# Mutations in an antibody Fv against a GNAT family acetyltransferase

The target was an acetyltransferase (GNAT) family protein from Actinomycetes.

Target sequence: MWAHILRLDPAPGRIVVAERDGRVAGFAFAGSAQHPDARKNTEPARDLHLFSIYLLADEHGAGAGHALLEATIGQNPAQLWVIGANEHARRFYERHGFEPDGCMVEDPELNGIVEFRMVR

Starting Fv, with heavy (H:) and light (L:) chains each numbered sequentially: VH: EVQLVQSGAEVKKPGESLKISCKGSGYTFTSYYIGWVRQMPGKGLEWMGIIFAKSGNTRYSPSFQGQVTISADKSITTAYLQWSSLKASDTAMYYCARTYSYNGLDYWGQGTLVTVSS VL: DIVMTQTPLSSPVTLGQPASISCRSSQSLSYGDGDNFVSWLQQRPGQPPRLLIYDDGNRASGVPDRFSGSGAGTDFTLKISRVEAEDVGVYYCMQDVYLPFTFGGGTKVEIK

All structures and binding effects were computed with a model that scored the interface, and none was measured.

## H:isoleucine 50 to valine, H:arginine 59 to tyrosine, L:tyrosine 54 to valine

In the starting design, the first baseline, H:Ile50 grazed target Met104, while H:Arg59 packed against that methionine and hydrogen-bonded to its backbone. L:Tyr54 lay against target Glu87 and hydrogen-bonded to it.

Predicted affinity hardly changed, and the baseline stayed. H:Tyr59 reproduced the arginine's contacts, H:Val50 still grazed Met104, and L:Val54 scarcely reached Glu87, suggesting that the lost bond was dispensable here.

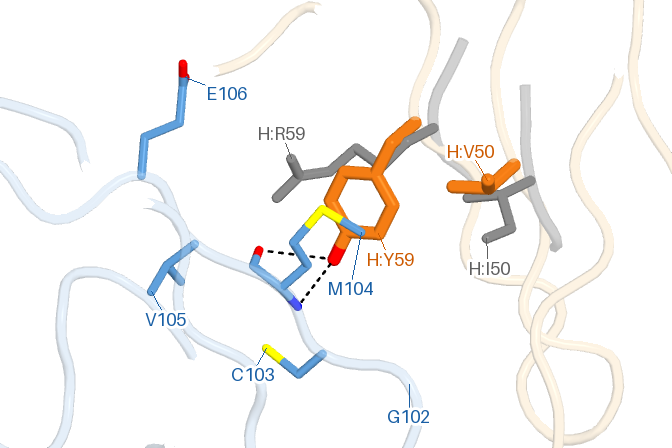
H:arginine 59 to tyrosine and H:isoleucine 50 to valine near target Met104, with old side chains gray, new ones orange and target residues blue. The close-ups each come from a single predicted structure, whose polar contacts are dashed; a bond that most other predictions lack is treated as absent in the text.

## H:asparagine 57 to glycine, H:tyrosine 102 to alanine, L:phenylalanine 37 to alanine

H:Asn57 brushed target Gly102 and Cys103, H:Tyr102 rested on target Phe116, and L:Phe37 met target Ala85.

The design was far inferior by the score and was dropped. It could not be placed reliably on the target. Removing both aromatic rings may have cost packing, but no single mutation could be blamed.

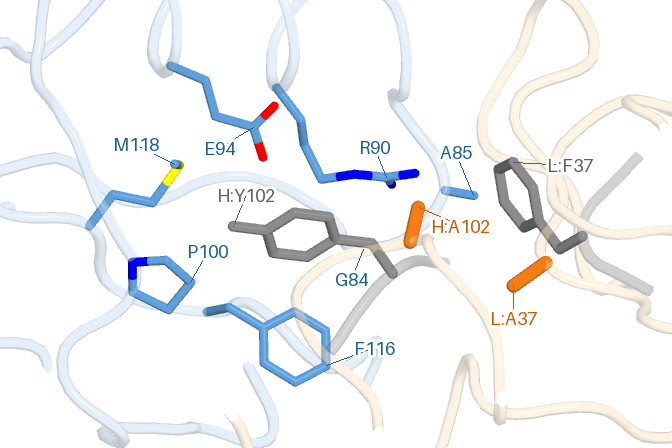
H:tyrosine 102 to alanine and L:phenylalanine 37 to alanine, superimposed on the baseline pose near target Ala85 and Phe116.

## H:serine 101 to leucine

H:Ser101, in CDR-H3, touched only target Phe116.

With leucine, the Fv was predicted to bind far more tightly and became the baseline. H:Leu101 reached target Val82, Arg90, Pro100, Phe116 and Met118, probably filling a largely hydrophobic patch that the small, polar serine had left open. H:Tyr102 also gained a hydrogen bond to the backbone of target Val114, and L:Phe37 met target Gly84.

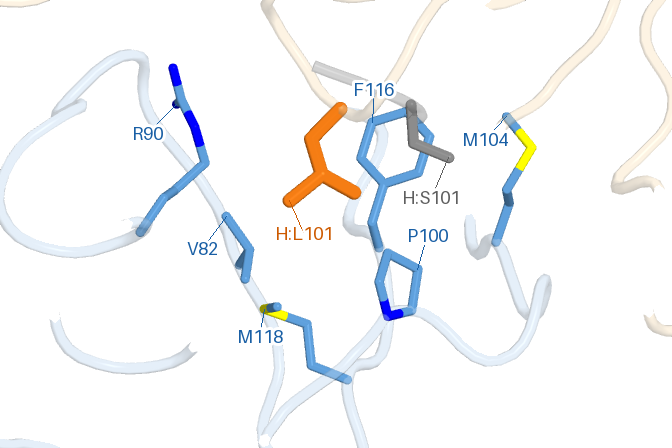
H:serine 101 to leucine among target Val82, Arg90, Pro100, Phe116 and Met118.

## H:serine 55 to asparagine, L:tyrosine 54 to leucine, L:asparagine 58 to serine

H:Ser55 skimmed target Asp101 and Gly102, L:Tyr54 hydrogen-bonded to target Glu87, and L:Asn58 had no consistent partner.

Predicted affinity was lower, so the baseline stood. H:Asn55 bonded to the backbone of Asp101, but neither new light-chain residue engaged the target steadily. The H:Tyr102 bond to target Val114 and the L:Phe37 contact with target Gly84 also disappeared. Together, these losses may have outweighed the new bond.

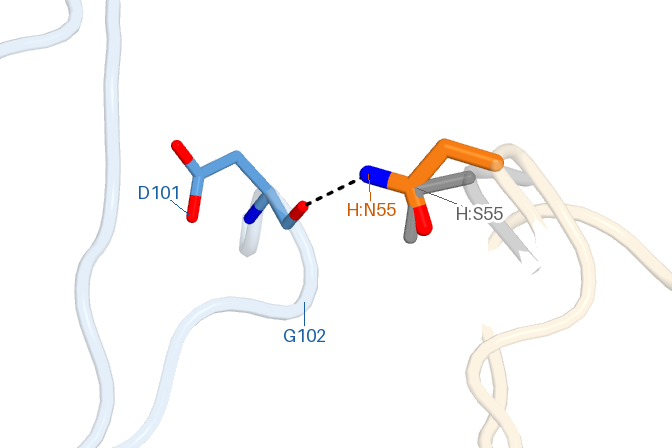
H:serine 55 to asparagine beside target Asp101 and Gly102.

## H:tyrosine 33 to tryptophan, H:asparagine 57 to phenylalanine, H:leucine 101 to glycine

H:Tyr33 lay against target Gly102, Met104 and Phe116, H:Asn57 bonded to that glycine's backbone, and H:Leu101 covered the hydrophobic patch.

This design was predicted to bind much more weakly and was discarded. No reliable complex emerged. Loss of the leucine was a plausible cause, given its advantage over serine, although the bulkier tryptophan could have contributed.

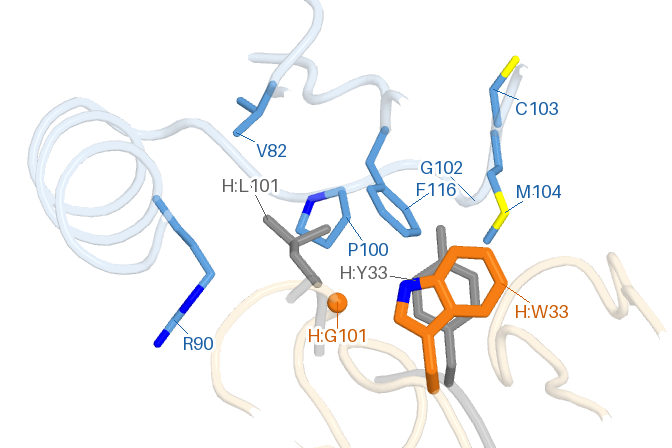
H:leucine 101 to glycine and H:tyrosine 33 to tryptophan, with target Pro100, Met104 and Phe116.

## L:asparagine 36 to methionine

L:Asn36, in CDR-L1, made no persistent contact with the target.

The design was comparable by the score and was not retained. Methionine found no partner either. L:Tyr54 lost its bond to target Glu87, again suggesting that this bond mattered little.

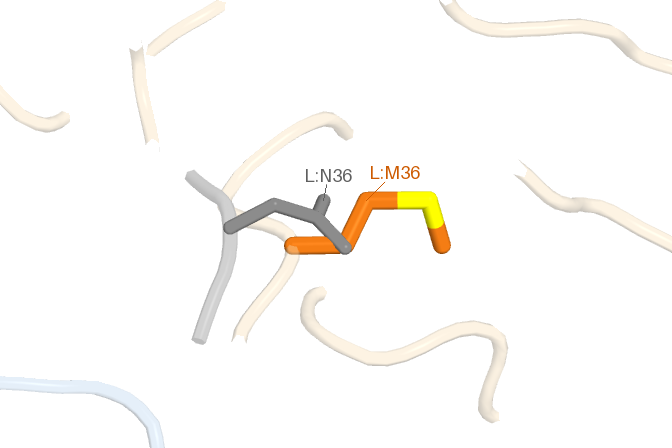
L:asparagine 36 to methionine, with no target residue near enough to show.

## L:valine 97 to leucine

L:Val97, in CDR-L3, packed against target Ile113 and formed a backbone-to-backbone hydrogen bond with target Val114.

Predicted affinity was higher with leucine, which was carried forward. Its partners were unchanged, so the contacts did not explain the gain, although the longer side chain may have fitted Ile113 more closely.

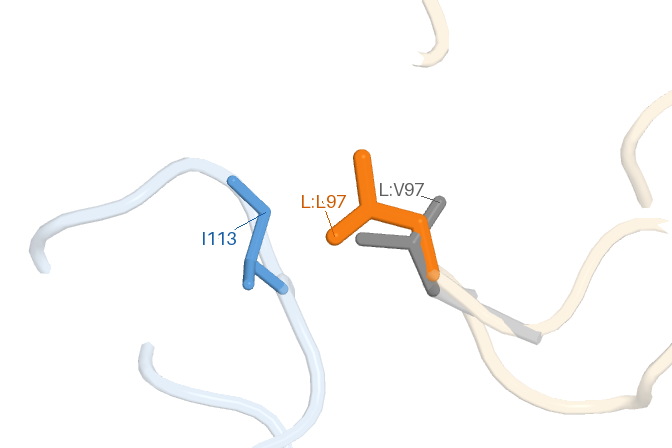
L:valine 97 to leucine beside target Ile113.

## H:serine 31 to proline, H:tyrosine 102 to methionine, L:leucine 99 to isoleucine

H:Ser31 had no stable contact. H:Tyr102 spanned target Ile83, Gly84, Ala85 and Phe116 and bonded to the Val114 backbone, while L:Leu99 touched target Met104, Glu106 and Val114.

The combination was inferior by the score and was set aside. L:Ile99 kept the same partners, H:Pro31 remained unengaged, and H:Ile50 gained packing on target Met104. H:Met102 retained only Phe116, making it the likeliest, though unproven, source of the decline.

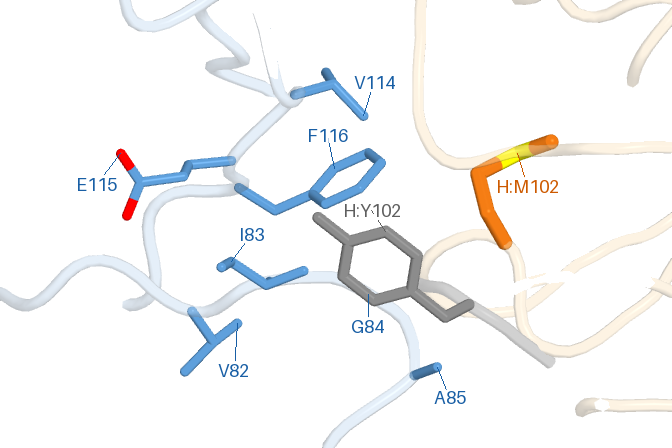
H:tyrosine 102 to methionine near target Ile83, Ala85, Val114 and Phe116.

## H:tyrosine 100 to leucine

H:Tyr100 packed against target Arg90, Glu94 and Pro100 and hydrogen-bonded to the glutamate.

The mutant was predicted to bind more weakly, and tyrosine stayed. Leucine only grazed target Arg90 and Phe116, while H:Leu101 lost Arg90 and Pro100 and H:Tyr33 lost Phe116. The tyrosine therefore seemed both to hold the target's helix through its hydroxyl and to support neighbouring packing.

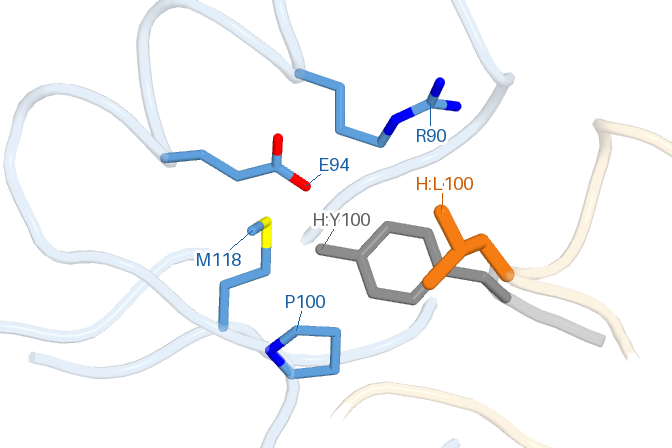
H:tyrosine 100 to leucine near target Arg90, Glu94 and Pro100.

## H:asparagine 57 to phenylalanine

H:Asn57, in CDR-H2, touched target Gly102 and bonded to its backbone.

Predicted affinity was similar, leaving the baseline in place. The ring lay across target Gly102, Cys103 and Met104, and H:Tyr33 now bonded to the glycine's backbone, apparently compensating for the asparagine.

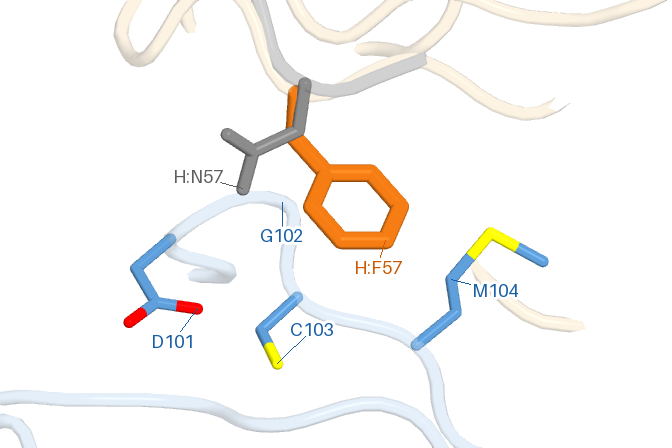
H:asparagine 57 to phenylalanine beside target Gly102, Cys103 and Met104.

## H:tyrosine 102 to glycine, L:phenylalanine 37 to proline, L:aspartate 96 to methionine

H:Tyr102 covered target Ile83 through Ala85 and Phe116 and bonded to the Val114 backbone. L:Phe37 touched target Gly84, and L:Asp96 had no regular target partner.

The design was superior by the score, and all three mutations entered the baseline. H:Gly102 merely brushed Phe116, L:Pro37 grazed Ala85, and L:Met96 remained unengaged. Elsewhere, H:Tyr33 bonded to the backbone of target Gly102, H:Leu101 gained target Met118, and H:Asn103 met target Arg90. However, H:Lys54 lost a salt bridge to target Glu99, and L:Tyr31 left target Leu110 and Ile113. The loops may have settled more favorably, but the contacts gave no clear explanation, and no mutation could be credited alone.

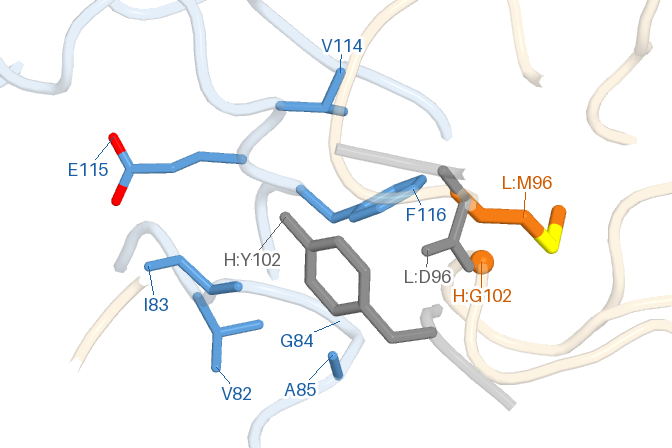
H:tyrosine 102 to glycine and L:aspartate 96 to methionine, with target Gly84, Ala85, Val114 and Phe116.

## H:arginine 59 to histidine

H:Arg59 lay against target Met104, bonded to its backbone and formed a salt bridge with target Glu106.

Histidine left predicted affinity about level and was not adopted. It kept only the packing on Met104, which L:Leu99 now also touched. The arginine's polar contacts thus appeared modest in value or readily offset.

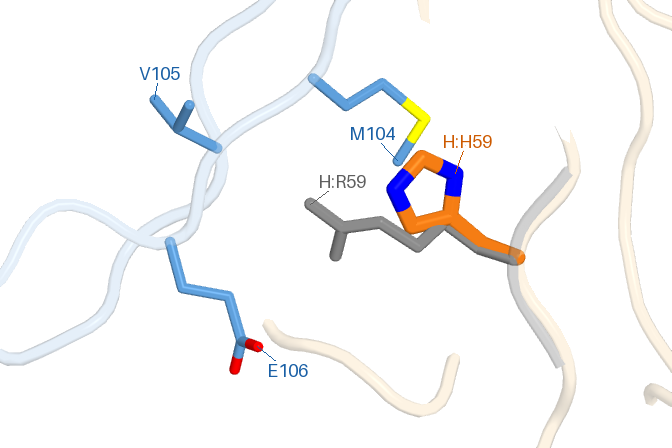
H:arginine 59 to histidine beside target Met104 and Glu106.

## H:glycine 102 to alanine

H:Gly102 made only glancing contact with target Phe116.

The score scarcely distinguished the two designs, and glycine remained. Alanine packed against Phe116, and H:Tyr100 gained contact with target Arg90. There seemed to be room for a methyl group, but little benefit from it.

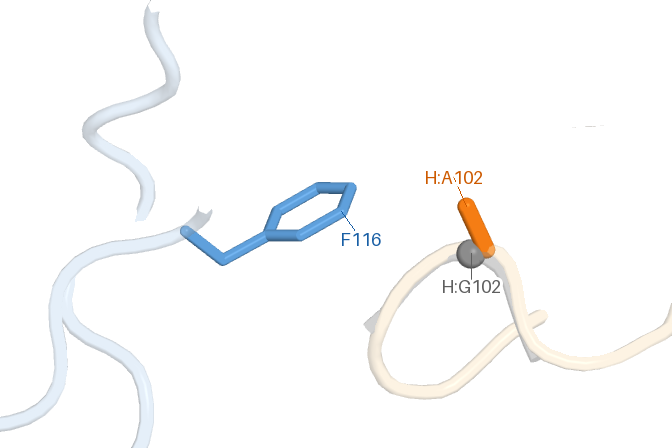
H:glycine 102 to alanine beside target Phe116.

## H:tyrosine 33 to histidine, H:leucine 101 to phenylalanine, H:glycine 102 to glutamine

H:Tyr33 engaged target Gly102, Met104 and Phe116. H:Leu101 covered target Arg90, Pro100, Phe116 and Met118, and H:Gly102 skimmed Phe116.

Predicted affinity was far lower, and the baseline held. H:Phe101 kept the leucine's partners and added target Gly84, while H:Gln102 bonded to the target backbone at Gly84 and Ala85. Yet H:His33 kept only Phe116, L:Asp55 lost its salt bridge to Arg90, and H:Asn103 traded packing on that arginine for a hydrogen bond. Crowding in CDR-H3 or loss of the tyrosine's contacts may have been responsible.

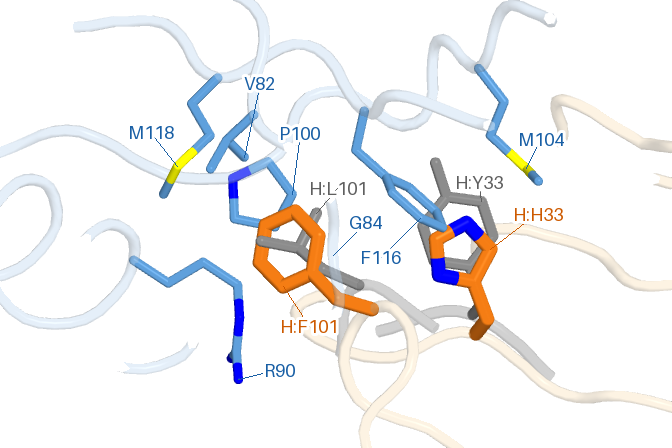
H:leucine 101 to phenylalanine and H:tyrosine 33 to histidine near target Arg90, Met104 and Phe116.

## H:serine 31 to tyrosine, H:asparagine 103 to histidine, L:asparagine 58 to tyrosine

H:Ser31 grazed target Pro100, H:Asn103 rested on target Arg90, and L:Asn58 hydrogen-bonded to target Glu87.

The Fv was predicted to bind more weakly and was not kept. H:Tyr31 bonded to target Glu99, H:Lys54 regained its salt bridge there, and H:His103 bonded to Arg90. However, L:Tyr58 only packed against Glu87, and L:Asp55 now lay near that glutamate. Repulsion between the carboxylates, with the lost bond, possibly outweighed the gains.

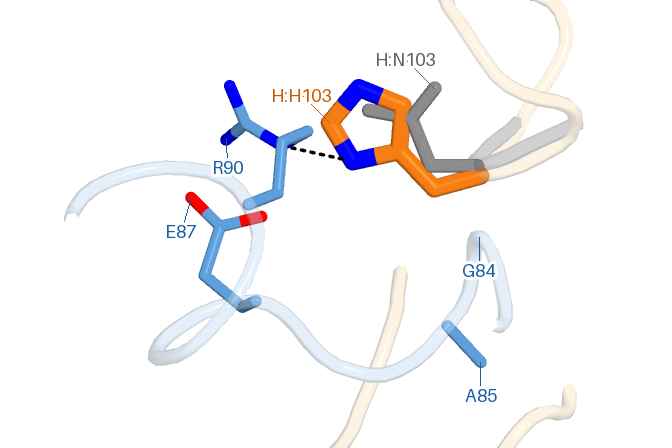
H:asparagine 103 to histidine near target Glu87 and Arg90.

## H:glycine 102 to isoleucine

In the baseline, H:Gly102 still only brushed target Phe116.

Isoleucine was inferior by the score and was not carried forward. It packed against Phe116, while H:Tyr100 gained target Arg90 and L:Tyr54 re-engaged target Glu87. Arg90, however, lost its packing with H:Asn103 and its salt bridge to L:Asp55, as in the glutamine-containing design. In this background, residues larger than alanine probably disturbed the arrangement around the arginine.

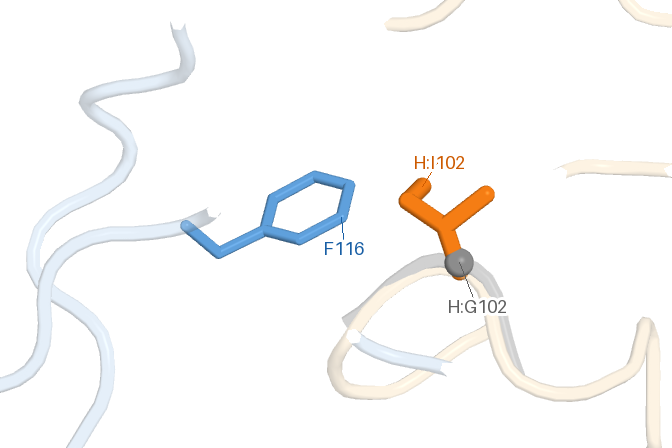
H:glycine 102 to isoleucine beside target Phe116.

## The final design and what the predictions favored

The best design combined H:serine 101 to leucine, H:tyrosine 102 to glycine, L:phenylalanine 37 to proline, L:aspartate 96 to methionine and L:valine 97 to leucine. It was predicted to bind far more tightly than the start.

Final sequence: VH: EVQLVQSGAEVKKPGESLKISCKGSGYTFTSYYIGWVRQMPGKGLEWMGIIFAKSGNTRYSPSFQGQVTISADKSITTAYLQWSSLKASDTAMYYCARTYLGNGLDYWGQGTLVTVSS VL: DIVMTQTPLSSPVTLGQPASISCRSSQSLSYGDGDNPVSWLQQRPGQPPRLLIYDDGNRASGVPDRFSGSGAGTDFTLKISRVEAEDVGVYYCMQMLYLPFTFGGGTKVEIK

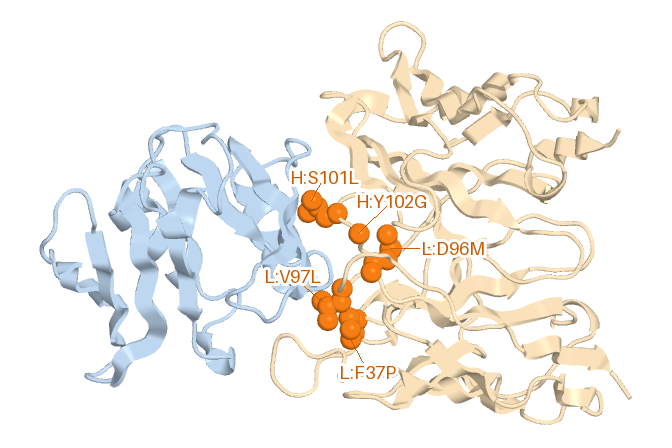
The final complex, with the target pale blue, the Fv pale orange and side chains differing from the start as orange spheres.

The predictions most clearly favored a hydrophobic H:Leu101 on the target patch around Pro100, Phe116 and Met118, beside an H:Tyr100 able to hydrogen-bond to target Glu94. They also preferred L:Leu97 to valine against target Ile113, with its backbone paired to target Val114. The aromatic H:Tyr33 and H:Phe52 covered the target between Pro100 and Met104, although neither was varied alone. Nearby, H:Asn57 and H:Arg59 tolerated rings that preserved packing.

Alongside L:Pro37 and L:Met96, the predictions favored glycine or alanine at H:102. They disfavored replacing H:Tyr100 with leucine and shrinking H:Leu101. More tentatively, they argued against CDR-H3 bulk that separated L:Asp55 from target Arg90, and against changes that brought this aspartate close to target Glu87.